The target is a tail assembly chaperone from Micrococcales.

Target sequence: MSDTKTVPAGAKKPQDHKPKTETEDGKRVVEVRGEKFTIEADAFDDFELLDDLSALEDGDATKLPGVLRRLVGKDQYAQALDLARDEDTGRVSIEAGAELVSDMLGAAAPN

Starting nanobody, numbered sequentially along the chain: EVQLVESGGGLVRAGGSLRLSCAASLRSRSYILLGMGWFRQDPGKEREFVAAIRLYDGSTSYPDSVKGRFTISKDNARNAVYLQMNNLKPEDTAVYYCAVKAFDASTSKALVYWGQGTQVTVSS

Here is the predicted structure of the unmutated complex.
């Protein structure tokens, strides 16, 4: 049984004091580049996500897609990738993907 | 490029406390911050590791020389870390440097960036 697939409307603005977090069942709603994503309350309690993040410390960019997918979940992965897709080539370059991961981690990370 | 700004250093008597702050400023969205920490150095000596924290799981590391007296903490929303230094001793006197390990997407490399340092002096 899937969790919430969409997030109720909630205008977002850059965080200054406190993010607007609409928590249902412990989930958070974050906004990245104008799109809303639902992040599990325990998204960072994920051994494989942390393993992928550790690989980035070694410069292994091949783990970037896994970080994104684990963070936003399978059902939101395509939506997230589209934020970084080049209109002309139809691809998500490694640099564009990494910038997206940076934005997503910044929005979703605890604290 | 990642820039680090330290603050909070100063002069304190032995047994006292100080709190250091370090904020990372990103000029490009192509960096992923992975870990932050503190090192210290006396003139003419090698930098000594003091404390580190991984940004996404919060795990911390300290050498025996400061364990139990120093505590590192993070504020991911501000890209900042803090070092609470309690029960300071004259041997803690040093320039304290903030460091961050960041993945640079444009080069696919993990690099360490350093702050300018803040002086901590502990008088007996």
């Amino acid at each position: 049984m899937s969790d919430t697939k969409t997030v109720p409307a909630g205008a977002k603005k850059p965080q200054d004091h406190k993010p607007k977090t609409e928590t249902e069942d412990g989930k958070r709603v974050v906004e990245v580049r104008g799109e809303k994503f639902t992040i599990e309350a325990d998204a960072f309690d994920d051994f494989e996500l942390l393993d992928d993040l550790s690989a980035l410390e070694d410069g292994d960019a091949t783990k970037l897609p896994g970080v994104l997918r684990r963070l936003v979940g399978k059902d939101q992965y395509a939506q997230a990738l589209d934020l970084a897709r080049d209109e002309d080539t139809g691809r998500v370059s490694i640099e564009a993907g990494a910038e997206l991961v940076s934005d997503m981690l910044g929005a979703a990370a605890p604290n | 490029e990642v820039q680090l700004v330290e603050s909070g250093g100063g002069l304190v008597r032995a047994g006292g406390s100080l709190r250091l702050s370090c904020a990372a400023s990103l000029r490009s969205r192509s960096y992923i911050l992975l870990g932050m920490g503190w090192f210290r150095q006396d003139p003419g000596k090698e930098r000594e590791f003091v404390a580190a924290i991984r940004l996404y799981d919060g795990s911390t590391s300290y050498p025996d020389s400061v364990k139990g007296r120093f505590t590192i903490s993070k504020d991911n929303a501000r890209n900042a870390v803090y070092l609470q230094m309690n029960n300071l001793k004259p041997e803690d006197t040093a320039v304290y440097y903030c460091a961050v390990k960041a993945f640079d997407a444009s080069t696919s490399k993990a690099l360490v960036y350093w702050g300018q340092g803040t002086q901590v002096t502990v008088s007996s």

All structures and binding effects described here came from computation rather than measurement.

## Step 1: Leu34

With L34H in CDR1, predicted affinity was lower. Histidine lay against the target's Leu56 and Glu57, as leucine had, but in CDR3 Phe103 lost its contact with Leu56 and Ala110 its contact with Glu57. A flat, polar ring probably fitted this spot less well than leucine.

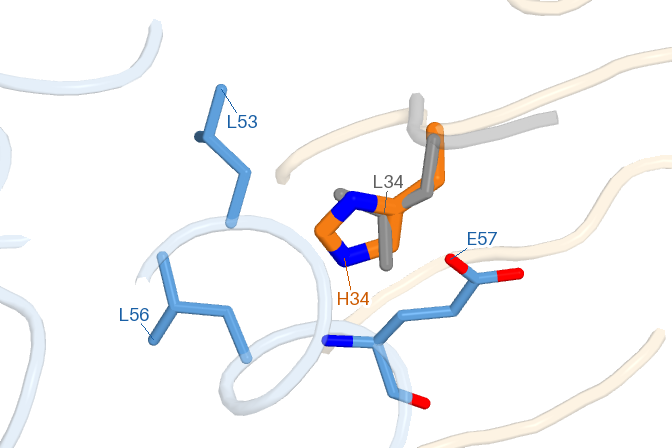
L34H beside target Leu53, Leu56 and Glu57, with the old side chain gray, the new one orange and target residues blue. Dashes in these pictures mark polar contacts in a single prediction; the text counts only contacts that most of the models share.

## Step 2: Ser106

S106R in CDR3 left predicted affinity essentially unchanged. Serine had only grazed the target's Glu95, and arginine rested against it without forming a salt bridge. The binder's Arg29 also came near the like-charged target Arg33. The starting design remained the incumbent.

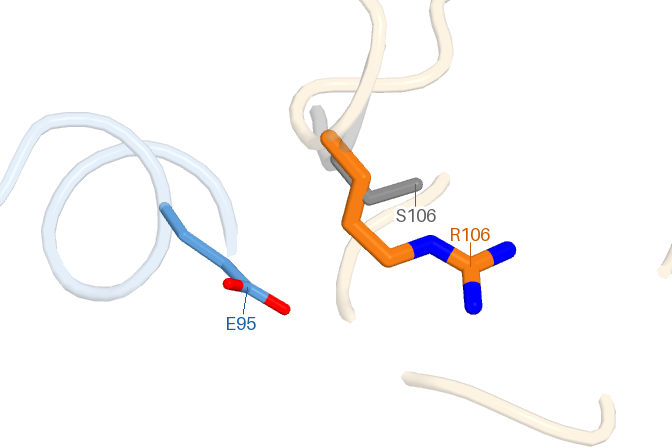
S106R next to target Glu95.

## Step 3: Three CDR1 positions

S30R/Y31H/L34W was predicted to bind more weakly. Arg30 reached the target's Glu95, His31 preserved the backbone hydrogen bond to target Ser102, and Trp34 added a contact with target Leu53. The binder's Arg54 traded a hydrogen bond to target Ser54 for a salt bridge with Glu57, while Phe103 came away from target Leu56 and Leu64. The bulky tryptophan may have disturbed Phe103, though it was not tested alone.

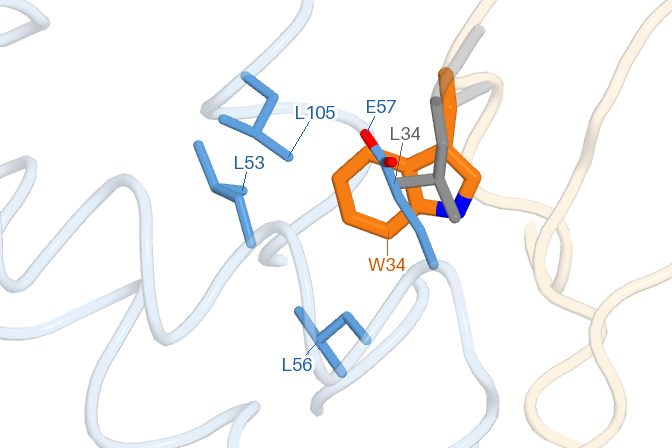
L34W among target Leu53, Leu56, Glu57 and Leu105.

## Step 4: Arg29, Leu34 and Tyr56

Predicted affinity was far lower for R29Q/L34W/Y56F, and the complex could not be modelled reliably. The mutations removed a positive charge near the target's Glu99 and Asp103, enlarged residue 34, and took the hydroxyl from a CDR2 tyrosine that had lain against target Phe44, Leu53 and Leu105. Their effects could not be separated.

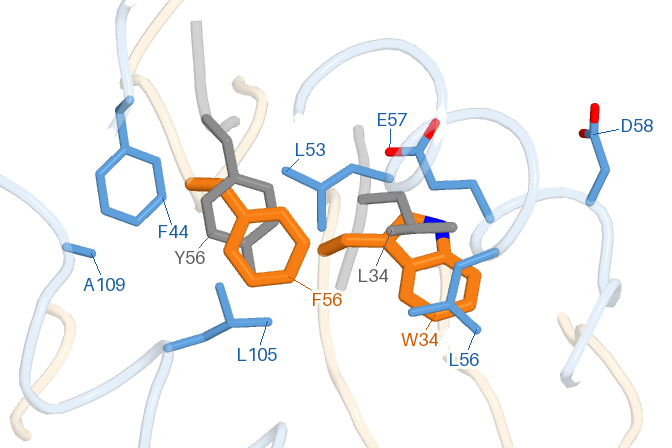
Y56F and L34W with target Phe44, Leu53, Leu56, Glu57 and Leu105.

## Step 5: Ser30, Asp57 and Phe103

S30L/D57S/F103A was predicted to bind much more weakly, with no dependable placement on the target. The binder's Ser30 and Asp57 had been peripheral, whereas Phe103 had covered target Leu56, Gly59, Ala61 and Leu64. Losing that ring was the likeliest cause, since alanine can bury little of such a nonpolar patch.

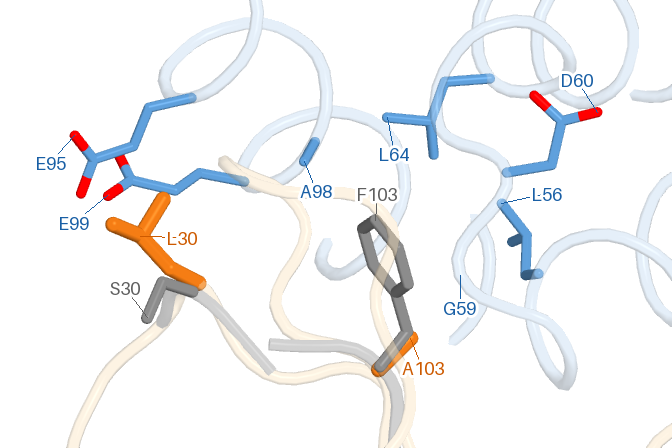
F103A and S30L laid onto the incumbent's pose, near target Leu56, Gly59, Leu64, Glu95 and Glu99.

## Step 6: Lys101

K101R in CDR3 made no appreciable difference to predicted affinity and was not kept. Arginine leaned on the target's Glu57 just as lysine had, suggesting that either long, positive side chain suited this acidic neighbour.

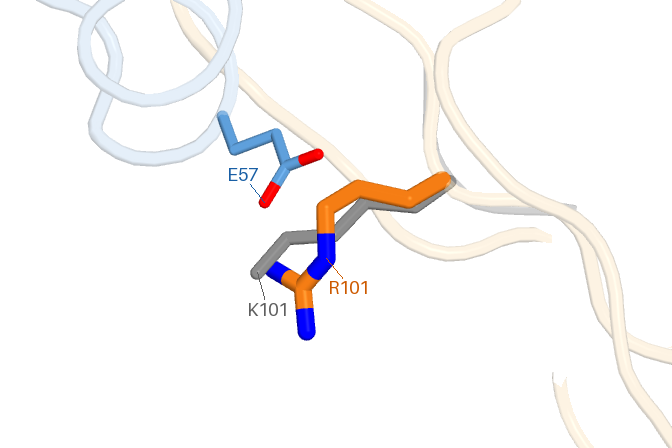
K101R alongside target Glu57.

## Step 7: Ile32

I32M in CDR1 lowered predicted affinity. Methionine retained isoleucine's contacts with target Val101 and Ser102, but the binder shifted and its Tyr56 lost touch with target Phe44. The compact, branched isoleucine may have set the docking position better than a longer, flexible chain could.

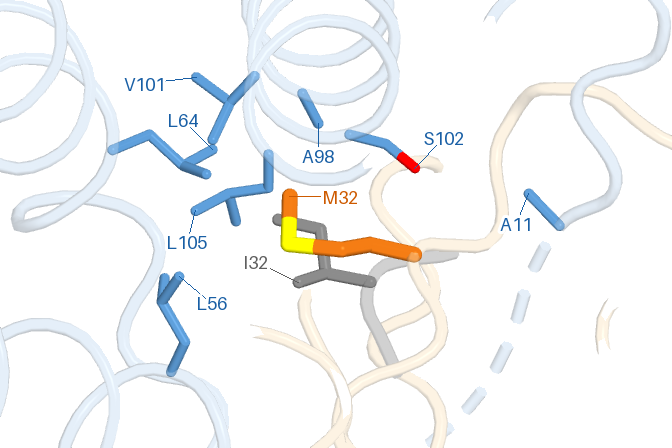
I32M with nearby target residues, including Ala98, Val101, Ser102 and Leu105.

## Step 8: Leu34, Ser106 and Ser108

The L34M/S106N/S108F variant was predicted to bind more weakly. Met34 gained target Leu53 but gave up Leu56, and Asn106, like serine, hardly reached target Glu95. In CDR3, Phe108 settled against target Ala61 and Ile94, which serine had merely brushed. That new packing apparently did not make up for the losses, which included Phe103's contact with target Leu56 and Arg54's hydrogen bond to target Ser54.

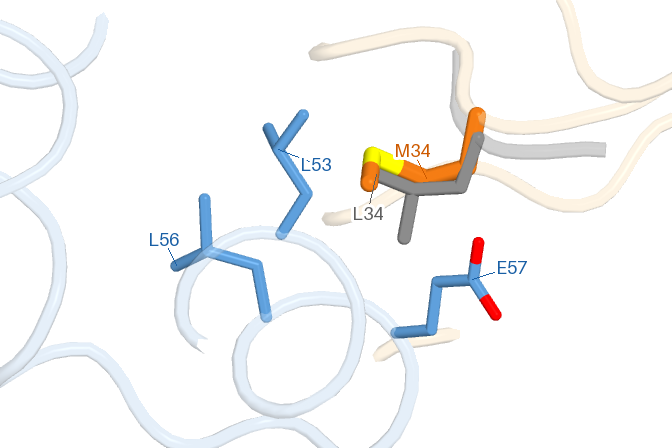
L34M beside target Leu53, Leu56 and Glu57.

## Step 9: Ser30, Tyr56 and Phe103

S30P/Y56Q/F103Y gave far lower predicted affinity and no trustworthy model of the complex. Proline could have constrained CDR1, glutamine removed the ring facing target Phe44, Leu53 and Leu105, and tyrosine added a hydroxyl to the ring facing target Leu56 and Leu64. Any of these might have contributed.

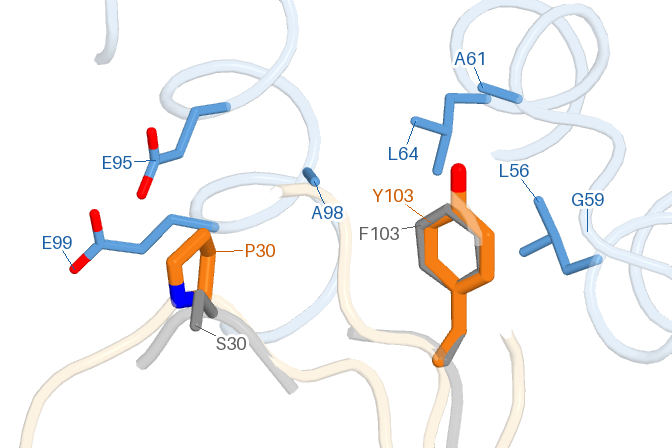
F103Y and S30P with target Leu56, Gly59, Ala61, Leu64, Glu95 and Glu99.

## Step 10: Leu34

With L34D alone, the nanobody was predicted to bind much more weakly, and its position became uncertain. Leucine had touched the target's Leu56 and Glu57. Aspartate would offer the former little nonpolar surface and repel the latter, which plausibly explains why it fared worse than histidine.

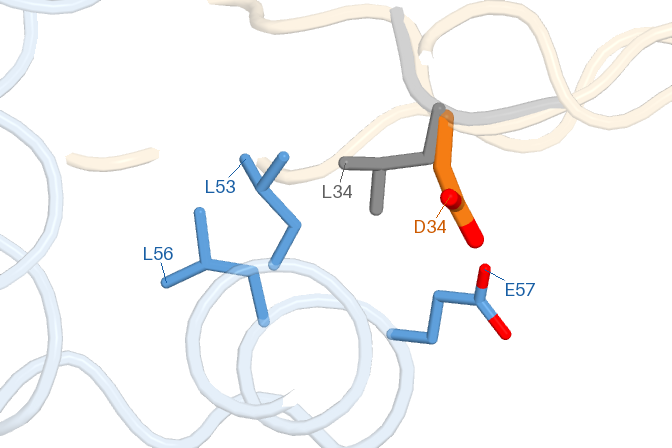
L34D laid onto the incumbent's pose, beside target Leu53, Leu56 and Glu57.

## Step 11: Ile32, Leu34 and Ala105

Predicted affinity fell sharply with I32V/L34N/A105Y, for which no reliable binding mode emerged. Valine shortened the side chain facing target Val101, asparagine put a polar group by target Leu56, and tyrosine demanded room where CDR3's small Ala105 had met target Ala98. The loss fitted the earlier results at position 34 but could not be assigned to one mutation.

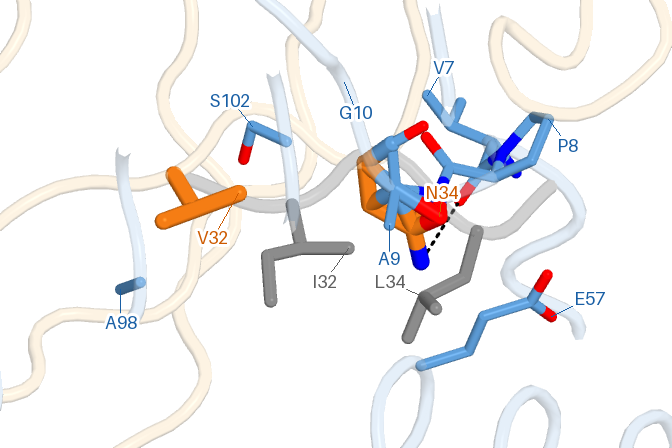
I32V and L34N with target residues including Glu57, Ala98 and Ser102.

## Step 12: Ser30

S30R on its own was predicted to bind more tightly and became the incumbent. Arginine, like serine, only skimmed the target's Glu95 and Glu99, so direct contact did not explain the gain, though a positive charge near those acids may have helped. Elsewhere, the binder's Arg54 formed a salt bridge with target Glu57, and framework Lys74 hydrogen-bonded to the backbone of target Asn111. Arg29 approached target Arg33, as it had in several discarded variants. In hindsight, the other two mutations probably accounted for the loss in step 3.

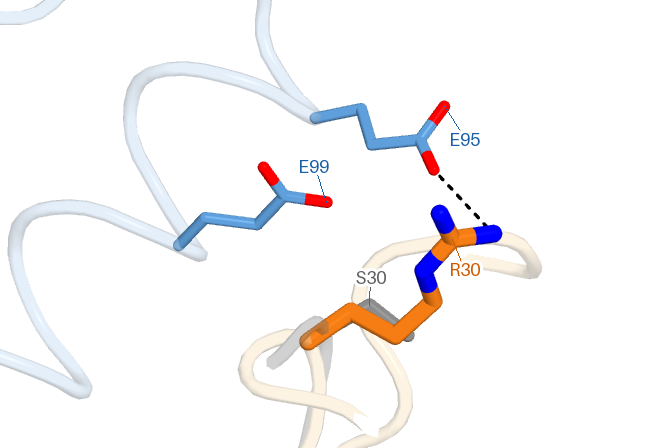
S30R near target Glu95 and Glu99.

## Step 13: Asp57, Ala105 and Ser106

Adding D57S/A105S/S106R made predicted affinity higher again, and this variant took over as the incumbent. In CDR2, Ser57 kept aspartate's contact with target Leu50 without the negative charge. Ser105 stayed against target Ala98 but left Glu95, with which Arg106 now made a salt bridge. The hydrogen bonds from binder Arg54 to target Ser54 and from Lys74 to target Asn111 were lost. The new bridge is an appealing explanation, but S106R alone had been neutral in the starting design, so the credit belongs to the combination.

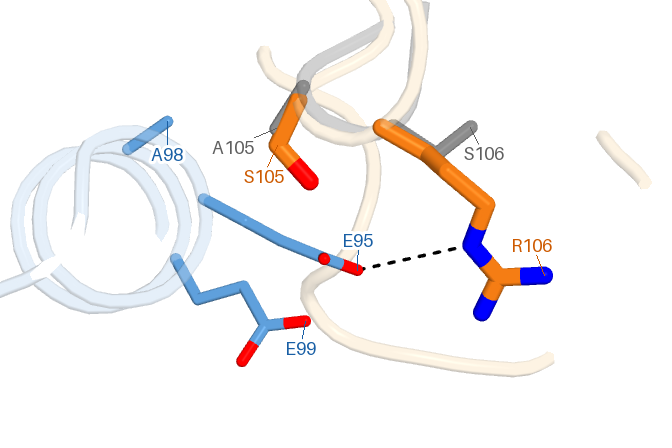
A105S and S106R with target Glu95, Ala98 and Glu99.

## Step 14: Tyr31, Arg54 and Lys101

Y31D/R54Q/K101S was predicted to bind far more weakly than the new incumbent. Arg54 had formed a salt bridge with the target's Glu57, and Lys101 had lain against that residue and hydrogen-bonded to its backbone. Glutamine and serine scarcely reached it. Asp31 kept the backbone hydrogen bond to target Ser102, although the binder's Arg29 lost its own, along with its packing on target Glu99. Removing positive charges and adding a negative one probably suited this acidic surface poorly.

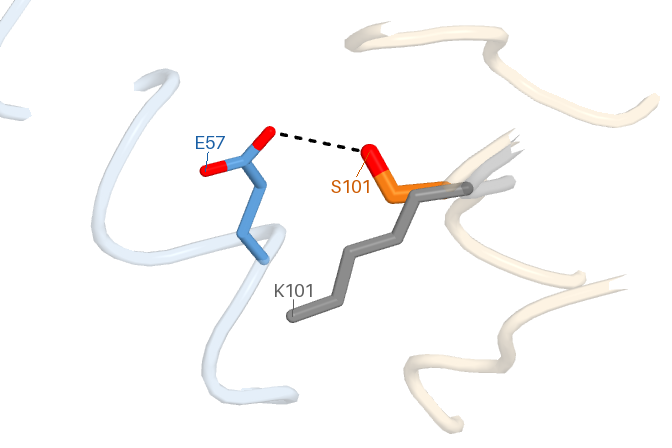
K101S next to target Glu57.

## Step 15: Tyr31, Ile32 and Ser108

For Y31E/I32N/S108T, predicted affinity was much lower and the docking was unresolved. Ser108 had made little contact, so suspicion fell on CDR1, where glutamate added negative charge and asparagine replaced the hydrophobic partner of target Val101. Neither was tested separately.

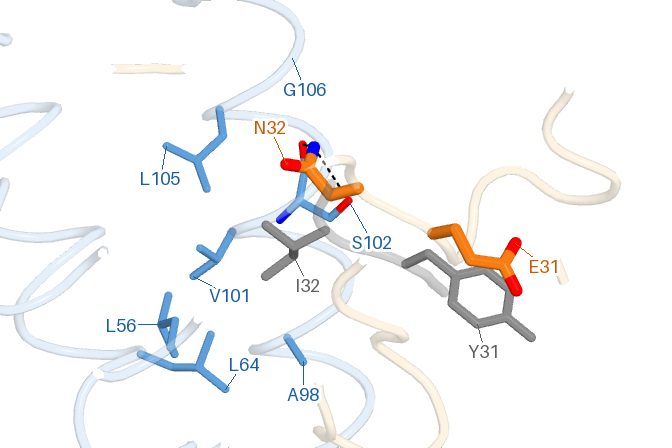
I32N and Y31E with target residues including Ala98, Val101, Ser102 and Leu105.

## Step 16: Ile32, Tyr56 and Ser108

I32L/Y56T/S108W was predicted to bind much more weakly and yielded no credible pose. Threonine was probably too small to span target Phe44, Leu53, Leu105 and Ala109 as tyrosine had. Reshaping residue 32 or putting tryptophan near target Ala61 and Ile94 could also have hurt.

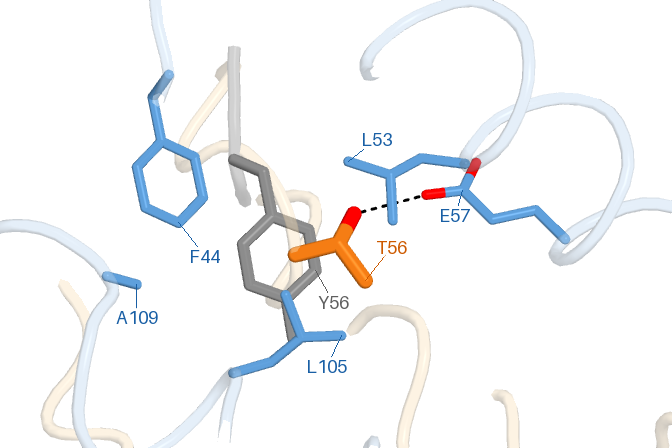
Y56T with target Phe44, Leu53, Glu57, Leu105 and Ala109.

## What the target wants

The best design came from step 13 and carried S30R/D57S/A105S/S106R. It was predicted to bind far more tightly than the starting nanobody, with a confidently modelled interface.

Final sequence: EVQLVESGGGLVRAGGSLRLSCAASLRSRRYILLGMGWFRQDPGKEREFVAAIRLYSGSTSYPDSVKGRFTISKDNARNAVYLQMNNLKPEDTAVYYCAVKAFDSRTSKALVYWGQGTQVTVSS

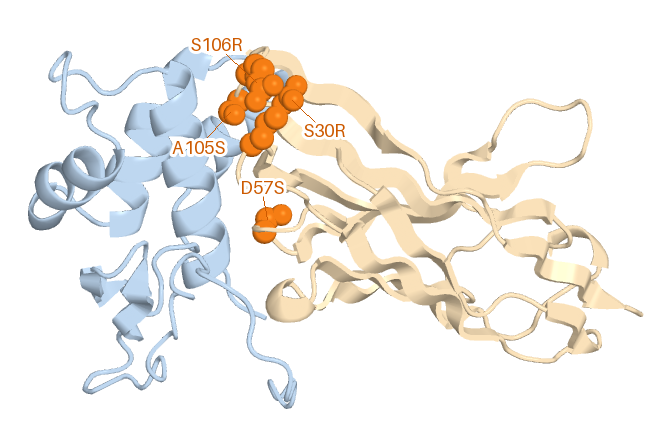
The final complex, with the target pale blue, the binder pale orange and side chains that differ from the start as orange spheres.

The predictions favored keeping the binder's hydrophobic core: Ile32 on target Val101, Leu34 on target Leu56, Tyr56 across target Phe44, Leu53 and Leu105, and Phe103 on target Leu56, Ala61 and Leu64. The evidence was most direct for the branched aliphatic residues at 32 and 34, since the aromatics were only changed in combination.

Around that core, they favored positive side chains facing the target's acids: Arg54 and lysine or arginine at 101 by Glu57, Arg30 near Glu95 and Glu99, and Arg106 on Glu95, accompanied by small serines at 57 and 105. In the final model, Arg29 also formed a salt bridge with target Asp103, despite lying near Arg33. Hydrogen bonds tied the backbones of Arg29 and Tyr31 to target Ser102, and framework Lys74, Asn76 and Ala77 to the target's terminal Pro110 and Asn111.

The changes to avoid, on these predictions, are new acidic residues in CDR1, polar or bulky replacements for Leu34, loss of either aromatic ring, removal of the positive charges around target Glu57, and extra packing that costs Phe103 its contact with target Leu56.